# Fitting antibody loops to a DsrE family protein

A phenylalanine sat among the strands of the target, a bacterial DsrE family protein, forming a hydrophobic patch with nearby isoleucines. Histidines and acidic residues lay around it, and an antibody Fv was modelled against this mixed surface.

Target sequence: MNKKCLHILWVNDNPVTAENMVFMYATNSLLKGWWEEVHLILWGATVKLICEDVKLQGLLKKFHDAGGHVSACRKCAENLGVFEQIEKLEGVDEVFYIGEAFTKILKDDEKLITI

Starting Fv: VH: QVQLVQSGAEVKKPGASVKVSCKASGYGFTSHSINWMRQAPGQGLEWMGWIKPVNGITTYADKFQGRVTFTLDTSISTAYMELSRLRSDDTAVYYCARLKLLLLGRFVLYWGQGTLVTVSS VL: DVVMTQSPLSLPVTLGQPASISCRSSQSPVKSIYFHNIHWYLQKPGQSPQLLIYLISNRASGVPDRFSGSGSGTDFTLKISRVEAEDVGVYYCMQAFQEPFTFGQGTKLEIK

Predicted starting complex, target first:
């Protein structure tokens, strides 16, 4: 079990929750050194939300500038018609078929929260 | 384009200290850790540790703990490695490098040009 | 610490012939989320190391497809299908599944 790394599965597309919990905790965790690594995983509706919400795009960039890692579900991006947009979005590191990687995170008992 | 430019070669006496600089450009300085490696003449590569520019937190390989210090000047996007109580076997090329982080991956991708430190009497 | 052991340490090769370099880790990476984090670097004469293969088998940008990587468990292999003059240098495997990150001893490839 890696006590230094946090994974955040971000599926809830409420922009208030994104600003006031997801990015607030994720970015501060890096600024304050509470976690060595924070991985934000965009899955489902949040893949489209981040392409459409300029304020959240700014928060994503701040998270990435603080050393956060951002990945997004490619299948979701394709299904929602935003693959070209999210692939080019500043602050997104990977867009890929994420299911196998996520399964490994679960099977290895990595620290994971879902929002 | 990501670039790491290191300070020039140094010649030191045993017992002295050396401070090598690494100036980063082409990316947000706080977005990635800076790793330090060294390579003695005719030898392999050795990882010395890393520093996170966002918060200054460091990890040092046990071999160097107590003799190495990583520091930053974020206003000029520069990392420093200082090695103290130098011995002749500290003669090496010292590299800074930037780590690439993926969901299940981490690897050193961008390297500085290296800084030769020679320790001789 | 994880010890990475390369074989061979010296590899003279006739131009156009295949080359193979093996790397063995002293510990299994299977308990780490980073279990595939075995990377290969090439250090050409007078240069900094450069990434060649990452995550066992992925070629870095600009690396020709004559380079391939494979492996599982503790055993990993870099192959060059046909060695060219520009491939001269020292090849290092590196593990990043556990701190401290460690490199193999290096394999010096030369054209004979």

All structures and outcomes here came from a prediction model and its scoring of the interface, without experimental testing. Antibody residues are marked VH or VL and numbered sequentially along each chain. Every design was built on, and compared with, the best one so far, called the template.

## The heavy-chain loops and their neighbours

The first design paired VH Lys52Gln with VL Ile33Pro. The lysine had rested against target Glu36 and hydrogen-bonded to its backbone, while the isoleucine touched target Ile105 and Glu110. The pair was predicted to be harmless, but offered no gain and was not kept. Glutamine reproduced the lysine's contacts, which probably explained its tolerance, and proline retained Glu110.

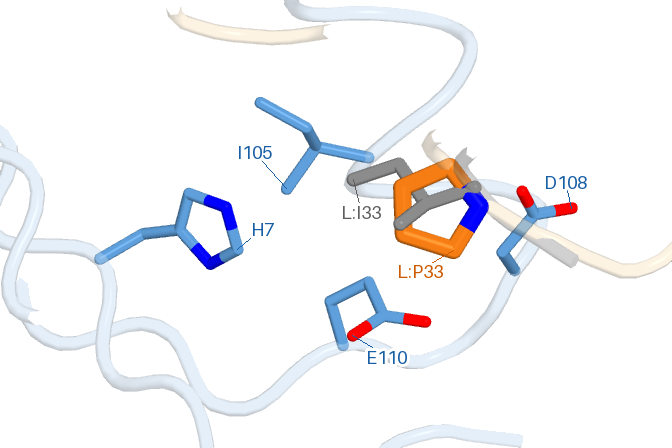
VL Ile33Pro is shown near target Ile105 and Glu110, with the old side chain gray, the new one orange and target residues blue. Dashes in these pictures mark polar contacts in a single prediction; the text follows the consensus of the predictions, so the two can differ.

VH Leu101Val and Leu103Gly changed CDR-H3. VH Leu101 had lain against target Glu37, His39 and His69. VH Leu103 had reached target His39, Ile41, Phe96, Ile98 and Ile105, its backbone hydrogen-bonding to His69 and Glu94. This design was far inferior by the score, and the model could not place it reliably. Stripping hydrophobic bulk from the patch was a plausible cause, though neither mutation was tested alone.

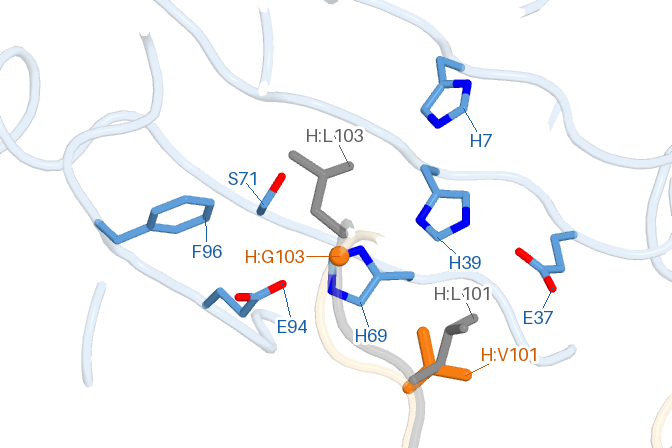
VH Leu101Val and Leu103Gly are overlaid on the template's pose near target His39, His69 and Phe96.

In CDR-H2, VH Lys52Tyr and Val54Glu replaced the lysine at target Glu36 and a valine nestled against target Leu31 and Ala66. Predicted affinity was much lower, and no trustworthy pose emerged. A carboxylate may have suited the valine's nonpolar surroundings poorly, but the tyrosine could also have been responsible.

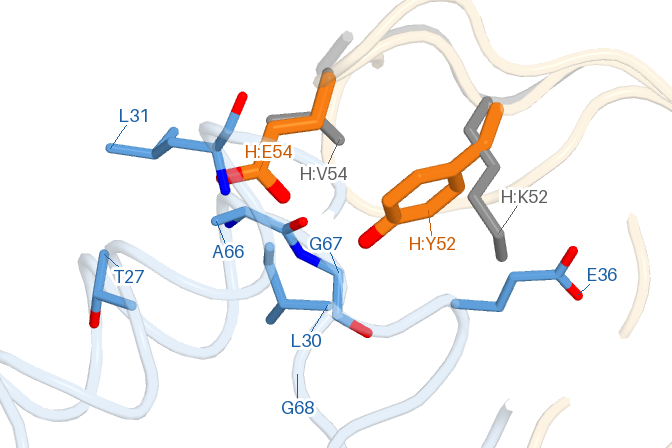
VH Lys52Tyr and Val54Glu are superimposed on the template's pose beside target Leu31, Glu36 and Ala66.

VH Val54Phe enlarged that same valine on its own, and it underperformed in silico. The ring touched target Leu30, Ala66 and Gly67 but left Leu31. VH Ser31 lost its backbone hydrogen bond to target Asp65, and VH Ile57 came off target Gly33, suggesting that the extra bulk displaced neighbouring contacts.

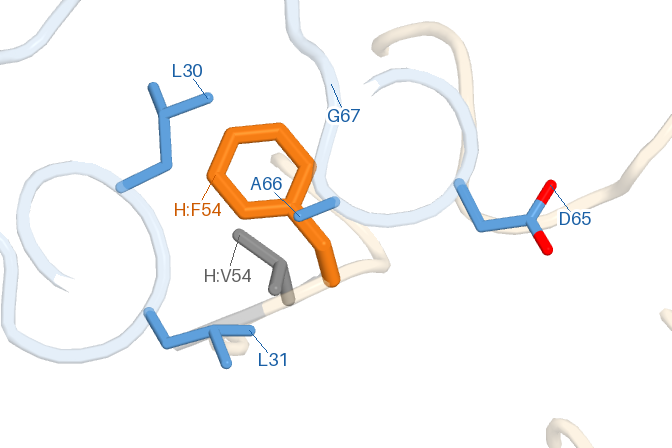
VH Val54Phe appears among target Leu30, Leu31, Ala66 and Gly67.

Next, VH Ser31Arg accompanied VH Leu103Gln. The serine had sat against target His64 and Asp65, and the leucine on the hydrophobic patch. The combination came out behind in the prediction. Arginine formed salt bridges with target Asp65 and Glu90, but approached the positive Lys61 and lacked the serine's backbone bond. Glutamine hydrogen-bonded to target His7 and Ser71 while giving up Ile98 and Ile105. The new polar contacts apparently did not repay these losses.

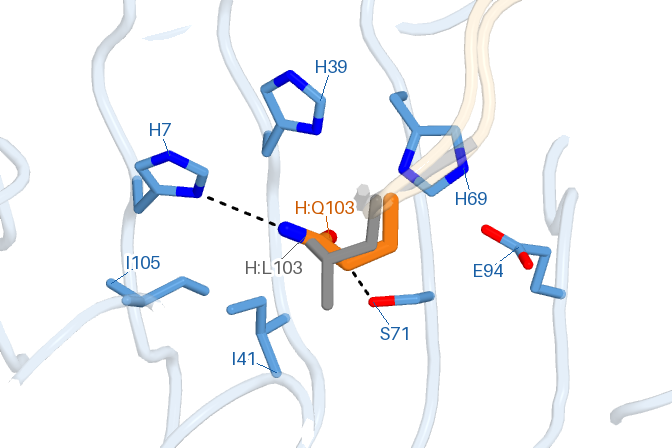
VH Leu103Gln is drawn with target His7, Ile41, Ser71 and Ile105.

VH Leu102Thr altered a leucine that leaned on target Glu94. Predicted affinity was essentially unchanged, so the template stayed. Threonine only grazed target His39, His69 and Glu94, implying that the leucine's packing was dispensable in this background.

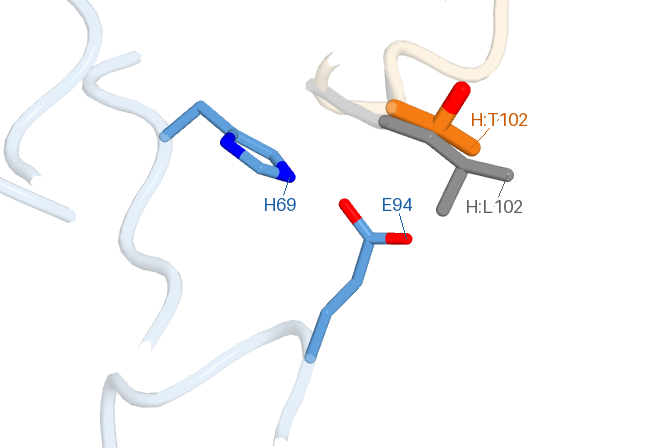
VH Leu102Thr is shown beside target His69 and Glu94.

VH Lys52Gln was then tried alone at the contact with target Glu36. It finished level with the template in silico. Both the packing and the hydrogen bond to the target backbone survived, so the positive charge seemed unnecessary.

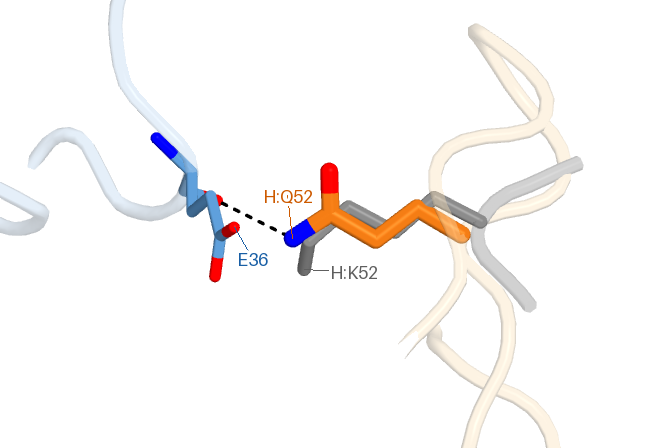
VH Lys52Gln appears with target Glu36.

VH Ser31Leu returned to the serine beside target His64 and Asp65. It was predicted to be very harmful. Leucine still touched both, but the backbone-to-backbone bond with Asp65 disappeared, and VH Leu101 lost target His69. The larger side chain probably kept CDR-H1 from settling closely against the helix.

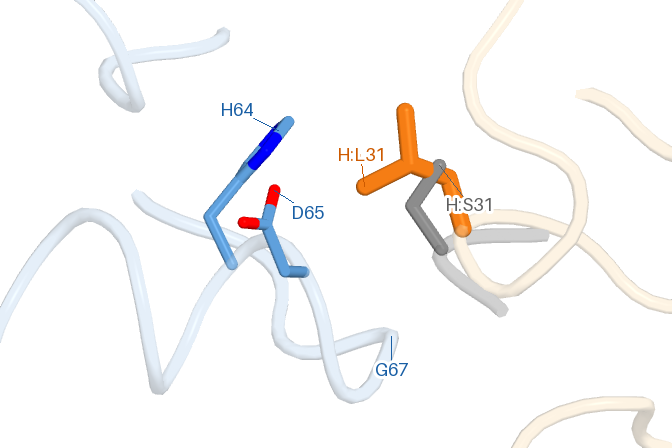
VH Ser31Leu is drawn next to target His64 and Asp65.

## CDR-L1 and the acidic edge

VL Ser32Asn changed a serine that only brushed target Lys104 and Asp108. It outperformed the starting Fv in silico and became the template. Asparagine made similarly faint contact, while VL Lys31 gained a salt bridge to target Asp109 and VH Leu104 left target Lys104. A shift in the loop may have helped, but the contacts gave no clear explanation.

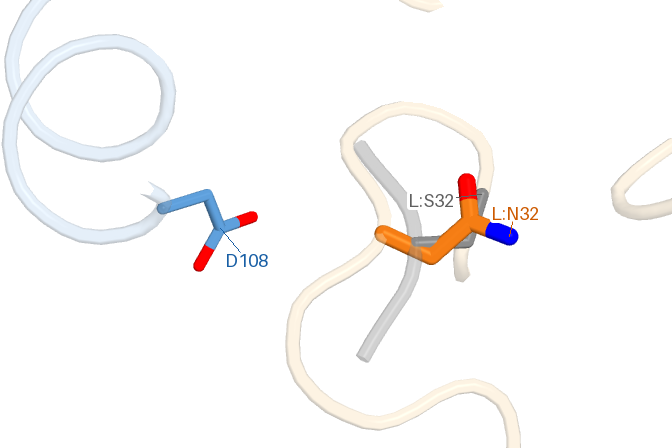
VL Ser32Asn is shown near target Asp108.

VL Lys31Asp and Phe35Glu replaced that bridging lysine and a phenylalanine resting on target Lys104. The prediction was about even, and neither was kept. Glutamate formed a salt bridge with Lys104, whereas aspartate sat near the like charge of target Asp108. The effects may have cancelled, or both may have been small.

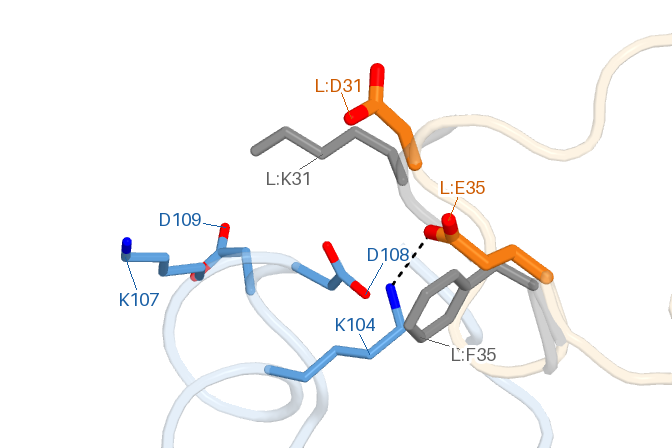
VL Lys31Asp and Phe35Glu appear with target Lys104, Asp108 and Asp109.

VL Lys31Arg offered target Asp109 a different positive partner. By the score it was equivalent to the template. Arginine preserved the salt bridge, as expected of a conservative exchange.

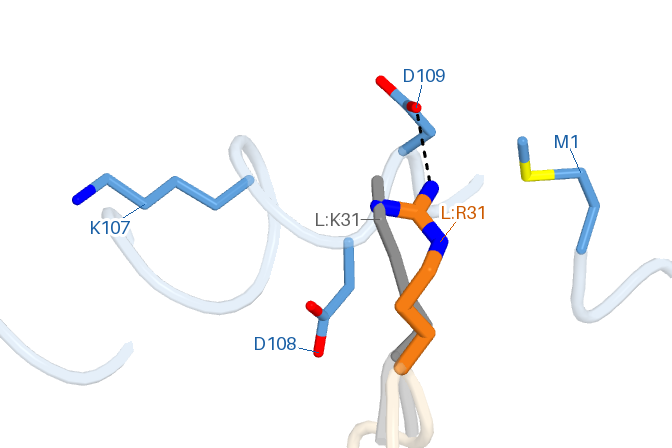
VL Lys31Arg is drawn near target Asp108 and Asp109.

VL Ile33His put a polar ring where isoleucine had touched target Ile105 and Glu110. Predicted affinity hardly moved. Histidine met target Cys5 and His7 and hydrogen-bonded to Glu110, but the Ile105 contact and the VL Lys31 salt bridge were lost. It looked like an even trade, and isoleucine stayed.

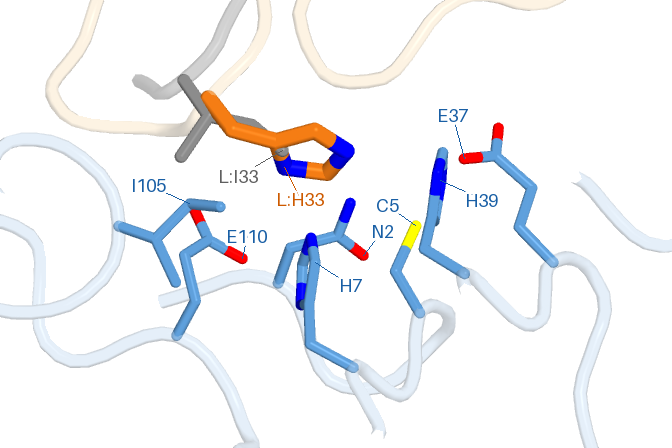
VL Ile33His is shown among target Cys5, His7, Ile105 and Glu110.

## Across the strands and flanking helices

VH Leu102Thr, at the contact with target Glu94, was repeated on the template carrying VL Asn32. This time it was inferior by the score. Threonine still lay against Glu94, but VH Val54 and Ile57 lost target Leu31 and Gly33, respectively. The mutation's effect seemed to depend on how the rest of the Fv was seated.

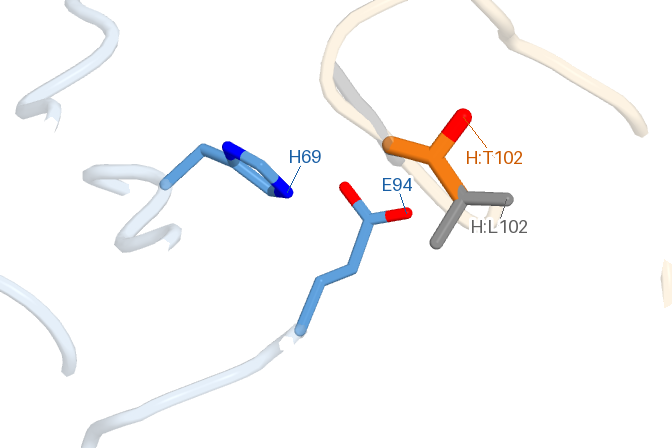
VH Leu102Thr appears with target His69 and Glu94.

VH Gly28Thr and VL His36Asn changed residues that had no consistent contact with the target. The design came out ahead in the prediction, and both mutations were carried forward. Threonine now rested on target Asp65, while asparagine still made no lasting contact. Elsewhere, VL Ile33 gained target Asp108 and VH Ser31 lost target His64. The threonine's packing was a plausible contributor, but the two mutations were never separated.

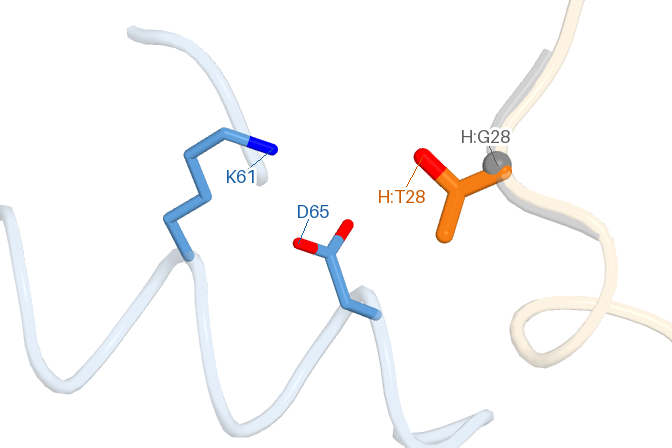
VH Gly28Thr is drawn beside target Lys61 and Asp65.

VL Phe35Ser removed the ring that lay on target Lys104. It was predicted to be helpful and joined the template. Serine scarcely reached the lysine, but VL Asn32 now packed against it and gained a backbone hydrogen bond to target Asp108. VL Lys31 switched its salt bridge from target Asp109 to Glu110, and VL Tyr34 lost its hydrogen bond to target Glu37. The smaller residue perhaps gave the loop room to resettle.

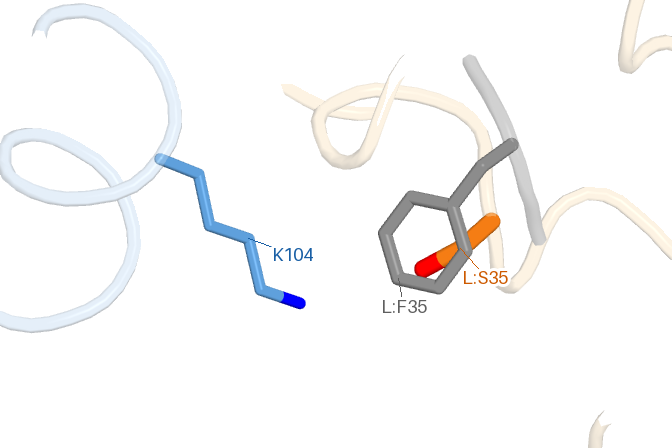
VL Phe35Ser is shown with target Lys104.

VH Ser31Thr was combined with VL Ile33Arg. The serine had held target Asp65, and the isoleucine by now touched target Lys104, Ile105, Asp108 and Glu110. Predicted affinity was lower. Threonine kept the backbone bond, and arginine formed salt bridges with target Glu37 and Glu110. However, arginine left Lys104, Ile105 and Asp108, and VL Lys31 and Asn32 lost their recently gained contacts. Rearrangement of CDR-L1 may have been the cost, although the threonine could not be cleared.

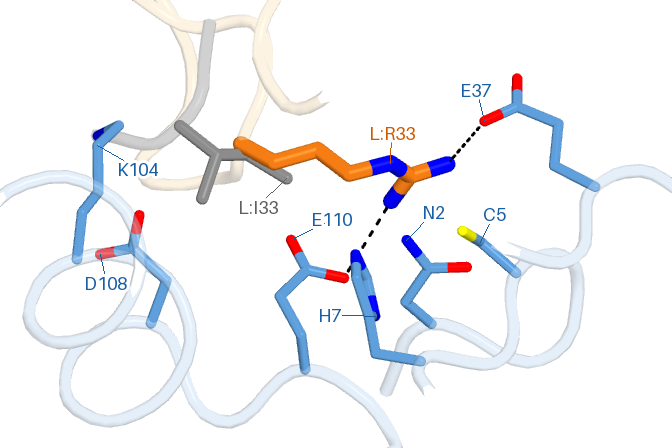
VL Ile33Arg appears among target Glu37, Lys104, Asp108 and Glu110.

VL Tyr34Arg replaced a tyrosine that only skimmed target Cys5 and Glu37. It was neutral in silico and was not adopted. Arginine made a salt bridge with Glu37, whose benefit may have been offset by the cost of taking both charges out of water.

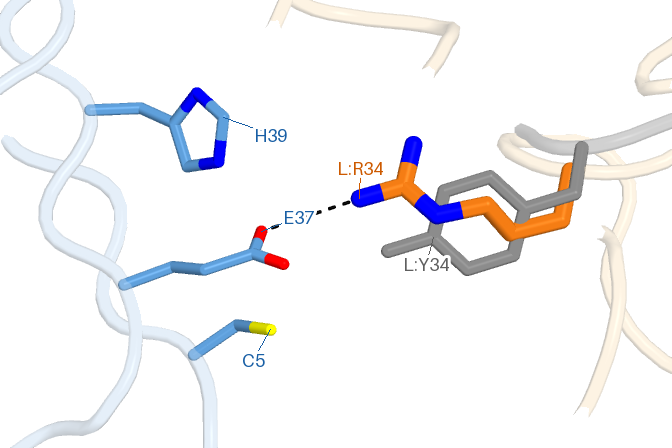
VL Tyr34Arg is drawn near target Cys5, Glu37 and His39.

## The whole interface

The best design carried VH Gly28Thr with VL Ser32Asn, Phe35Ser and His36Asn, and was far superior to the start by the score.

Its sequence: VH: QVQLVQSGAEVKKPGASVKVSCKASGYTFTSHSINWMRQAPGQGLEWMGWIKPVNGITTYADKFQGRVTFTLDTSISTAYMELSRLRSDDTAVYYCARLKLLLLGRFVLYWGQGTLVTVSS VL: DVVMTQSPLSLPVTLGQPASISCRSSQSPVKNIYSNNIHWYLQKPGQSPQLLIYLISNRASGVPDRFSGSGSGTDFTLKISRVEAEDVGVYYCMQAFQEPFTFGQGTKLEIK

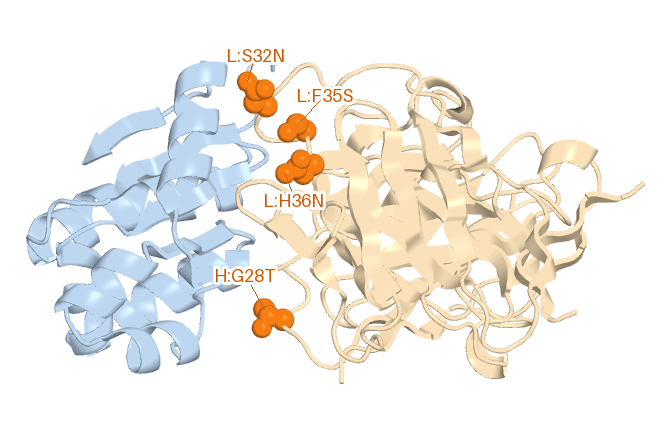
The final complex is shown with the target pale blue, the Fv pale orange and side chains that differ from the start as orange spheres.

The predictions favored a hydrophobic CDR-H3, with VH Leu101 against target His39 and His69 and VH Leu103 on the patch around target Phe96. Leucine was also the safer choice at VH 102. Beside this core, they favored compact residues: serine at VH 31, bonded backbone to backbone with target Asp65, and valine at VH 54 against target Leu31 and Ala66. Either lysine or glutamine at VH 52 served the backbone of target Glu36.

At the edges, the preferred combination was asparagine at VL 32 and a small serine at VL 35, with VL Ile33 lying along target Lys104 to Glu110, plus the jointly introduced VH Thr28 and VL Asn36. The predictions argued against bulk at VH 31 or 54, against designs that shrank the core leucines or made one polar, and against adding charges merely to form salt bridges, since no design that introduced a charged side chain came out ahead.